# Nanobody design against a Xanthomonadales zinc-dependent peptidase

The target was a zinc-dependent peptidase from Xanthomonadales.

Target sequence: MFSLLRRLGDALRPRPEPISDERWQAVVTACALLQPLDAPQSQRLREFCARFLADKQFVALAGAELSAQRCLLIAAQACLPVLELDYDYLRGWYQVLVYPDEFHMRNEHHDEETGVVTDVEDSRIGEAWDYGPLVLSWADIEHDLADPHSGYNVIIHEIAHKLDMRCGAANGIPPLPPGLPRSEWKRTFQQAYEAHQAAVDAGEEALLDADAAESPDEFFAHAAEAWFSNPALVAAAMPAVAELLRRLFRPGRDPASA

Starting nanobody, numbered sequentially: QVQLVESGGGLVQPGGSLRLSCAASGFALNVWDMNWVRQPPGKGLEWVSDINKDGDYTTYADSVEGRFTIIRDNDKKMVYLQMTSLKTEDTAVYYCARGNRYLISRLILDGKVYEGQGTQVTVSS

Structure prediction before any mutation:
Amino acid sequence: MFSLLRRLGDALRPRPEPISDERWQAVVTACALLQPLDAPQSQRLREFCARFLADKQFVALAGAELSAQRCLLIAAQACLPVLELDYDYLRGWYQVLVYPDEFHMRNEHHDEETGVVTDVEDSRIGEAWDYGPLVLSWADIEHDLADPHSGYNVIIHEIAHKLDMRCGAANGIPPLPPGLPRSEWKRTFQQAYEAHQAAVDAGEEALLDADAAESPDEFFAHAAEAWFSNPALVAAAMPAVAELLRRLFRPGRDPASA
Amino acid sequence: QVQLVESGGGLVQPGGSLRLSCAASGFALNVWDMNWVRQPPGKGLEWVSDINKDGDYTTYADSVEGRFTIIRDNDKKMVYLQMTSLKTEDTAVYYCARGNRYLISRLILDGKVYEGQGTQVTVSS
């Protein structure tokens, strides 16, 4: 019932405020991942960002600063993975929590006042989709913006988890469009995941962090962030995975420009 | 089988020093970032420090910076926490844990830092 009422409430919301040309250009200048987008893609992303800013509550914690520019930088990167899918993949959660750095993020959860807004004990609304807030460290975001092709992007990593969990259990399988067979995805990702586990067990250098060997959902999240950050490296290291990520996230794009 | 065995805890007076050890086995330590996490009495887990897989980048919680030093020796498969100027607030069970920032954040949130049994540090007069 609450999930249905929430959906009805979302459908009845006023249209979001448009983002000005000046604010949008500043975001595109600051975020290298947006620069390869063509004009239709850039306009569609801008519209998704306006909706994201209207739909999500941004909360600055532990003295973090959240300007309008910072919120828009977060929105643009969060919306990028769903640009060629559907904005509705970002529904089911409501808050973006931003800490100044990882140390505050890791340790402020022990503060009795920040015991997370998860203790609505009689409410189970959205918990099948609602994996809690998007929790981010601004220091990580800033590092990623300064080194955008490093293979890392904390926002996209966390969005990949949100996508993965939309079908229930986190298992490394996001919602797939009709042209992408689930069995092909499972086989390809399982093979790559097992190969990565073997490389980690052998102590060998690999494209993805050793943590991607912990579970299929971490493997997917690490692969997705690496693909957006530097798709050529993913294509070189894991060409079958890179092709599936292209088909999911950028189905009409040239593989070389992913 | 993955194992992390913490040792070197004990009873120490405020201002004292202690060196914790973490013996790693059953996995290739050289490709993992390593962490110390602690659990004070009656409280949740607190992240203390990390060191990257190459050993050339370390970070510390504000409460321990300048007093604690994380060290790794990949050849001996050991991670250490050198603690100085100990305070009563440092009393906790200390665990070493492997993982990057994403994994450690999840383990702390879930209350699950459990590849080892931990080592007790008690700082009291």

Every structure and every effect on binding described here was computed rather than measured.

## Round 1: L103K

Binder L103, in CDR3, lay against the target's acidic helix residues D211 and E214. With lysine in its place, computed binding went up, and L103K became part of the baseline.

K103 formed a salt bridge with target E214. The pose shifted, and binder D50 lost its salt bridge to target R106. A positive side chain probably suited this acidic surface better than a hydrocarbon did.

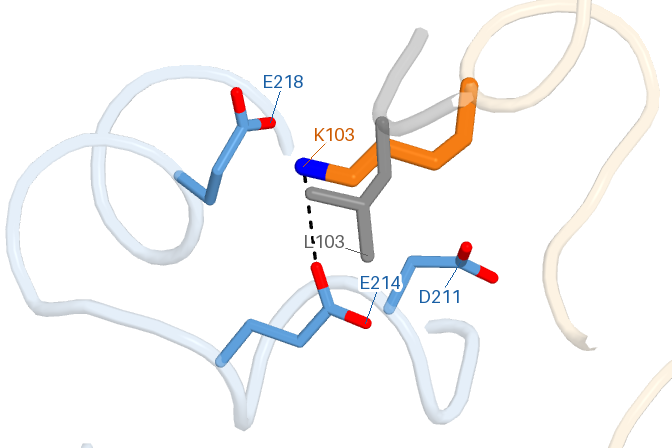
L103K beside target D211, E214 and E218, with the old side chain gray, the new one orange and target residues blue. These views use one predicted model apiece and draw its polar contacts as dashes; the discussion ignores those that don't recur across predictions.

## Round 2: W32Y/L109E

In CDR1, W32 covered target V200, A210, D211 and E214, while L109 in CDR3 touched target R106. Computed binding fell sharply, and neither replacement was kept.

In a shifted pose, Y32 retained only V200 and A210, and E109 hydrogen-bonded to target H109. The smaller ring may have covered too little surface, although its effect could not be separated from that of the added negative charge.

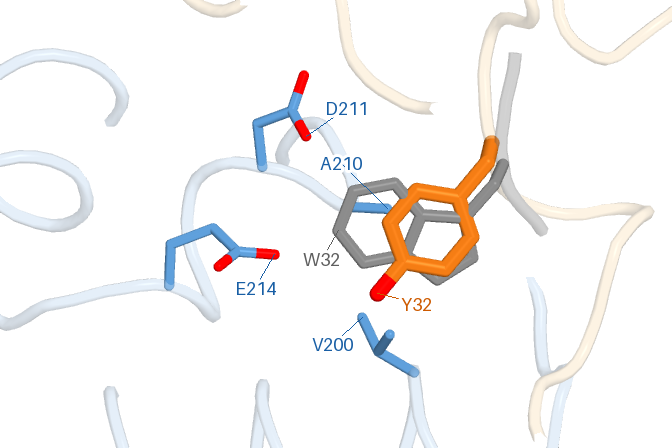
W32Y with target V200, A210, D211 and E214.

## Round 3: N30H/N100S

N30 in CDR1 hydrogen-bonded to the backbone of target G203. N100 in CDR3 hydrogen-bonded to target D209 and, through its own backbone, to D211. The pair of replacements lowered computed binding, so the baseline stood.

The binder moved, but H30 preserved the bond to G203. S100 bonded to D211 and no longer to D209. Serine may have been too short to link both aspartates, though histidine could also have contributed to the decline.

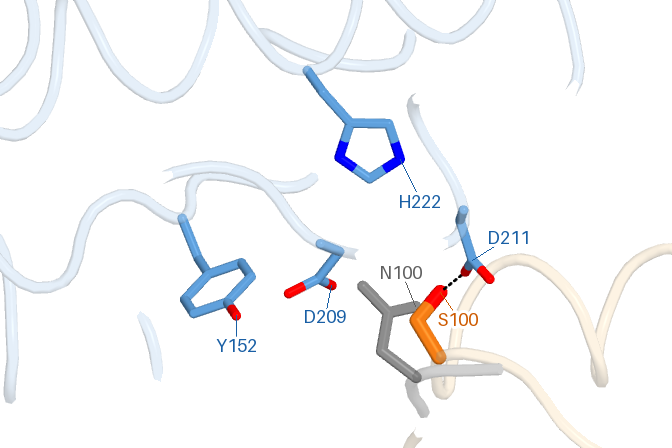
N100S among target Y152, D209, D211 and H222.

## Round 4: R101Y/Y102F

Within CDR3, R101 made a salt bridge with target E102, and Y102 rested on target D140 and V154. A large drop in computed binding followed, and the variant was set aside.

The binder could not be placed reliably, leaving no new contacts to interpret. Removing a positive charge and a hydroxyl together plausibly left the loop poorly matched to its acidic surroundings.

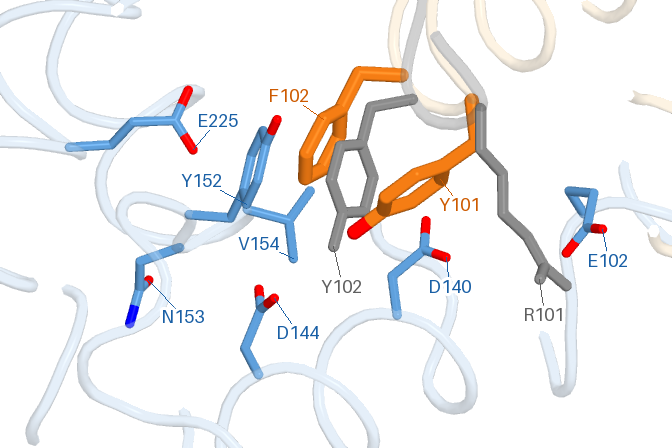
R101Y/Y102F laid onto the earlier pose, near target E102, D140, D144, V154 and E225.

## Round 5: G99K

G99 in CDR3 only grazed target D211. Computed binding went down with lysine there, and glycine stayed.

K99 found no lasting partner. The pose changed, binder N100 lost its hydrogen bonds to target D209 and D211, and binder W32 left target E214. The added side chain probably disturbed the loop without putting its charge to use.

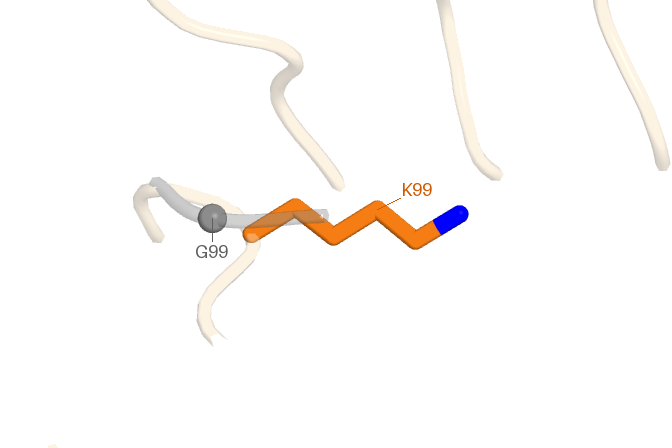
G99K, with the old binder laid onto the new pose and no target residue near enough to draw.

## Round 6: V31L

V31 in CDR1 sat against target V200 and G203, where a helix gave way to a loop. Leucine sent computed binding far down and was not retained.

L31 reached further, adding target E204 and E205, but binder N30 lost its bond to G203 and binder W32 lost contact with V200. The extra bulk seemed to gain contacts at the expense of more useful ones made by its neighbors.

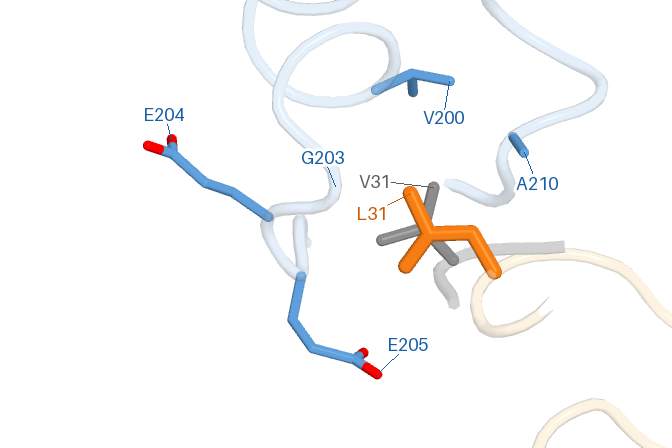
V31L alongside target V200, G203, E204 and E205.

## Round 7: W32I

Binder W32 spanned the target's nonpolar V200 and A210 and its acidic D211 and E214. Computed binding dropped steeply with isoleucine, so the baseline kept tryptophan.

No dependable pose emerged. This single replacement suggested that hydrophobicity alone was insufficient and that the broad indole ring mattered, a reading consistent with the tyrosine variant in round 2.

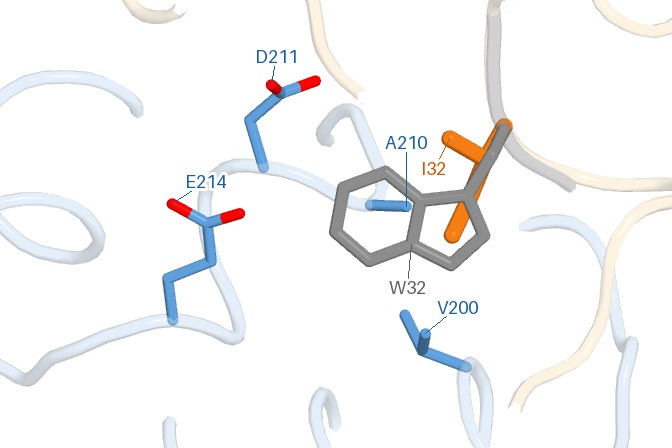
W32I laid onto the earlier pose, with target V200, A210, D211 and E214.

## Round 8: S105L

S105 in CDR3 made only glancing contact with target E102 and M105. The replacement raised computed binding, and S105L joined L103K in the baseline.

L105 settled against target M105, a natural partner for a nonpolar side chain. As the pose adjusted, binder R98 gained a salt bridge to target E214, and binder N100 a hydrogen bond to target H222. Both the local packing and the repositioning may have helped.

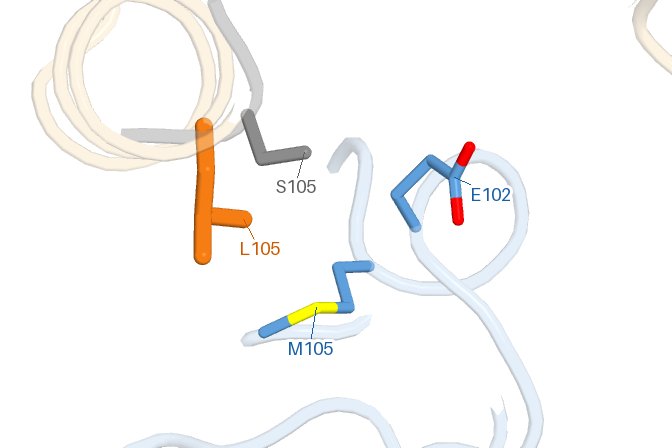
S105L next to target E102 and M105.

## Round 9: A28G/R106K

A28 in CDR1 brushed target V200, D201 and G203, while binder R106 in CDR3 had no consistent partner. Computed binding came out much lower, and both replacements were dropped.

G28 remained marginal at the interface, and K106 formed a salt bridge with target E158. However, the bonds from binder R98 to target E214 and from binder N100 to target H222 disappeared. Those losses, or added flexibility from glycine, may have outweighed the new pairing.

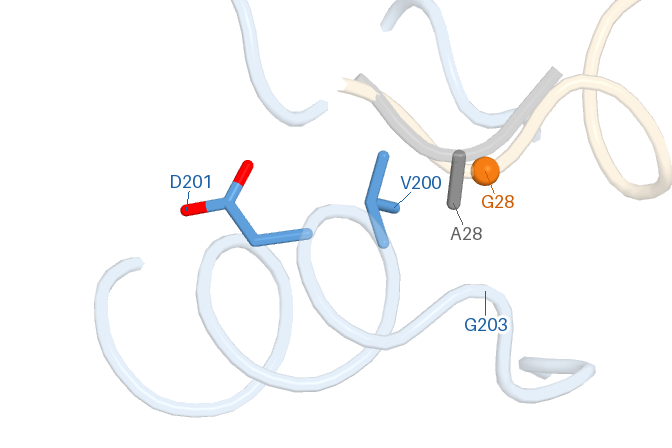
A28G near target V200, D201 and G203.

## Round 10: N100S/Y102R

Binder N100 now bonded to target D209, D211 and H222. Binder Y102 nestled among the target's helical V154, H157, H222 and E225, hydrogen-bonding to the last. Together the replacements drove computed binding far down, leaving the baseline unchanged.

S100 held only D211. R102 still touched V154 but turned to a salt bridge with target D140, which binder R101 lost. The arginine may simply have displaced its neighbor while vacating the tyrosine's site, though the serine's lost bonds could have mattered too.

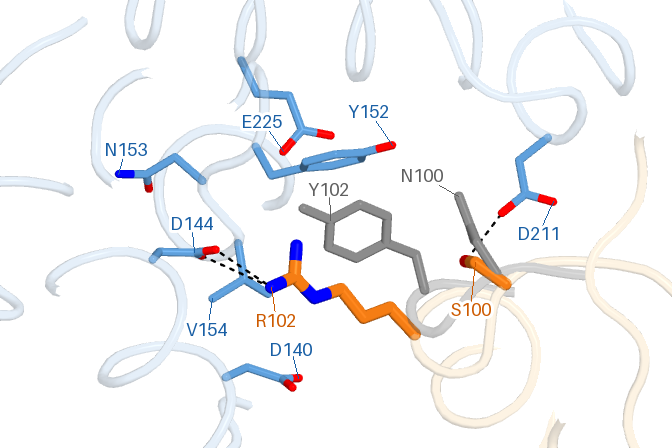
N100S/Y102R with target D140, V154, D211 and E225.

## Round 11: G99N

Binder G99 still made just faint contact with target D211. With asparagine, computed binding declined heavily, and glycine was again retained.

N99 made no stable contact. In the altered pose, binder R98 lost its salt bridge to target E214, and binder N100 lost its hydrogen bonds to target D209 and D211. Since lysine had broken the same N100 bonds, the loop probably depended on glycine's small size or backbone freedom.

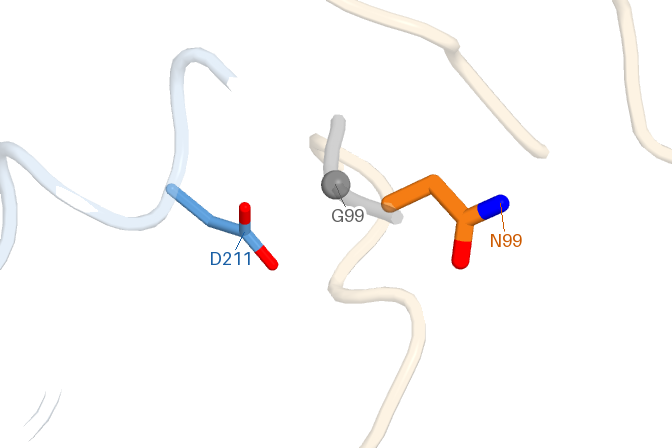
G99N beside target D211.

## Round 12: A28P

Binder A28 lay at the fringe of target V200, D201 and G203. Computed binding was essentially level with proline, and the baseline remained as it was.

P28 fitted more closely against D201 and G203, with no contact changes elsewhere. The rigid ring appeared to be tolerated, but its extra packing brought no clear benefit.

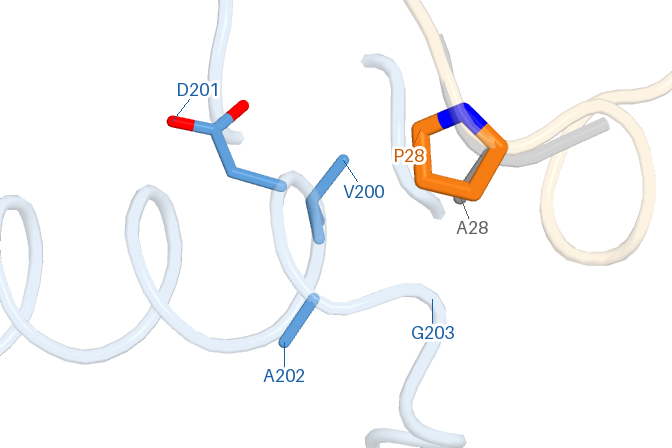
A28P with target V200, D201, A202 and G203.

## Round 13: A28P/L105R

Binder A28 lightly touched the target around D201, and binder L105 leaned on target M105. Computed binding went up, and both replacements entered the baseline.

P28 again met D201 and G203. R105 kept the contact with M105 and added salt bridges to target D140 and E158, while binder I108 also reached M105. Because proline alone had changed little, arginine was the likely source of the gain. Its long chain could pack as leucine had while delivering a charge to the nearby acids.

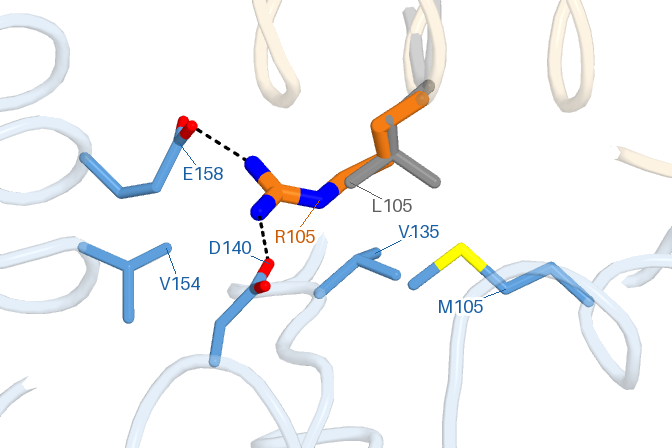
L105R among target M105, V135, D140, V154 and E158.

## Round 14: Y57I/Y102K

Y57 in CDR2 had no persistent target contact, whereas binder Y102 occupied the site formed by target V154, H157, H222 and E225. Computed binding went down by a wide margin, and neither replacement was adopted.

I57 likewise found no partner. K102 touched V154 and H157 and made a salt bridge with E225, but lost H222. As in round 10, a positive charge seemed a poor substitute for the tyrosine ring, although an indirect effect of Y57I could not be excluded.

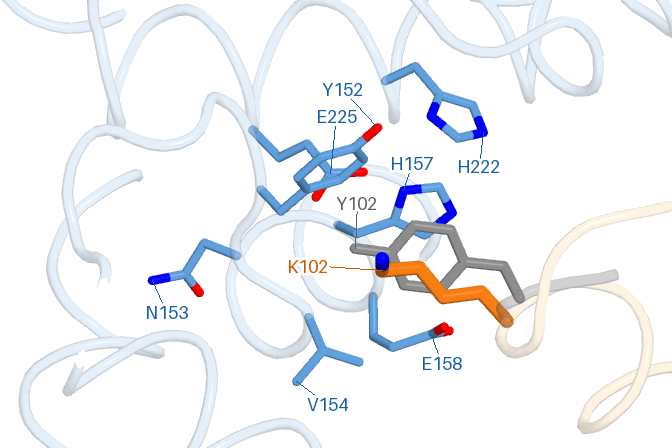
Y102K with target V154, H157, H222 and E225.

## The final design

The best design came from round 13 and carried A28P/L103K/S105R relative to the start. Its computed binding was far above that of the starting nanobody, and its interface was predicted with confidence.

Final sequence: QVQLVESGGGLVQPGGSLRLSCAASGFPLNVWDMNWVRQPPGKGLEWVSDINKDGDYTTYADSVEGRFTIIRDNDKKMVYLQMTSLKTEDTAVYYCARGNRYKIRRLILDGKVYEGQGTQVTVSS

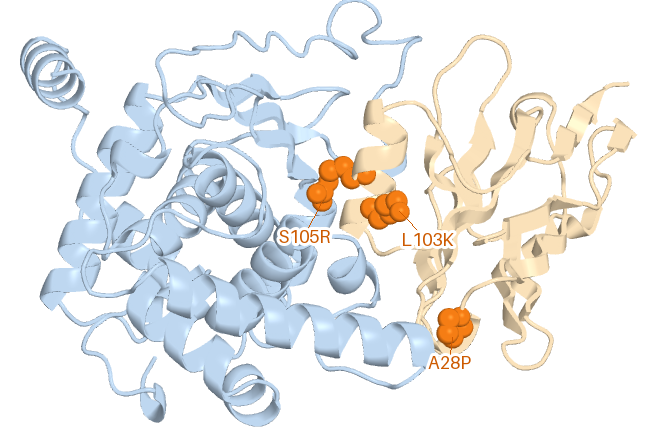
The final complex, with the target pale blue, the binder pale orange and side chains that differ from the start as orange spheres.

## What the target wanted from a binder

The predictions favored long, positive side chains where CDR3 could reach the target's acids without disrupting its other key contacts. Binder K103 paired with target E214, and binder R105 with target D140 and E158 while lying against M105. Binder R98 and R101 supplied further salt bridges.

They also favored keeping the binder's aromatic and hydrogen-bonding core: a broad tryptophan at 32 over target V200 and A210, tyrosine at 102 among target V154, H157, H222 and E225, and asparagine at 100 linking target D209, D211 and H222. The evidence for positions 100 and 102 came only from paired replacements. Binder position 99 did best as glycine and 31 as the compact valine, while 28 accepted proline.

The predictions weighed against shrinking W32, adding bulk at 31 or 99, and trading Y102 for a charged residue. Even on this acidic surface, added positive charge did not reliably raise computed binding, and several variants gained a salt bridge yet fared worse as established contacts gave way.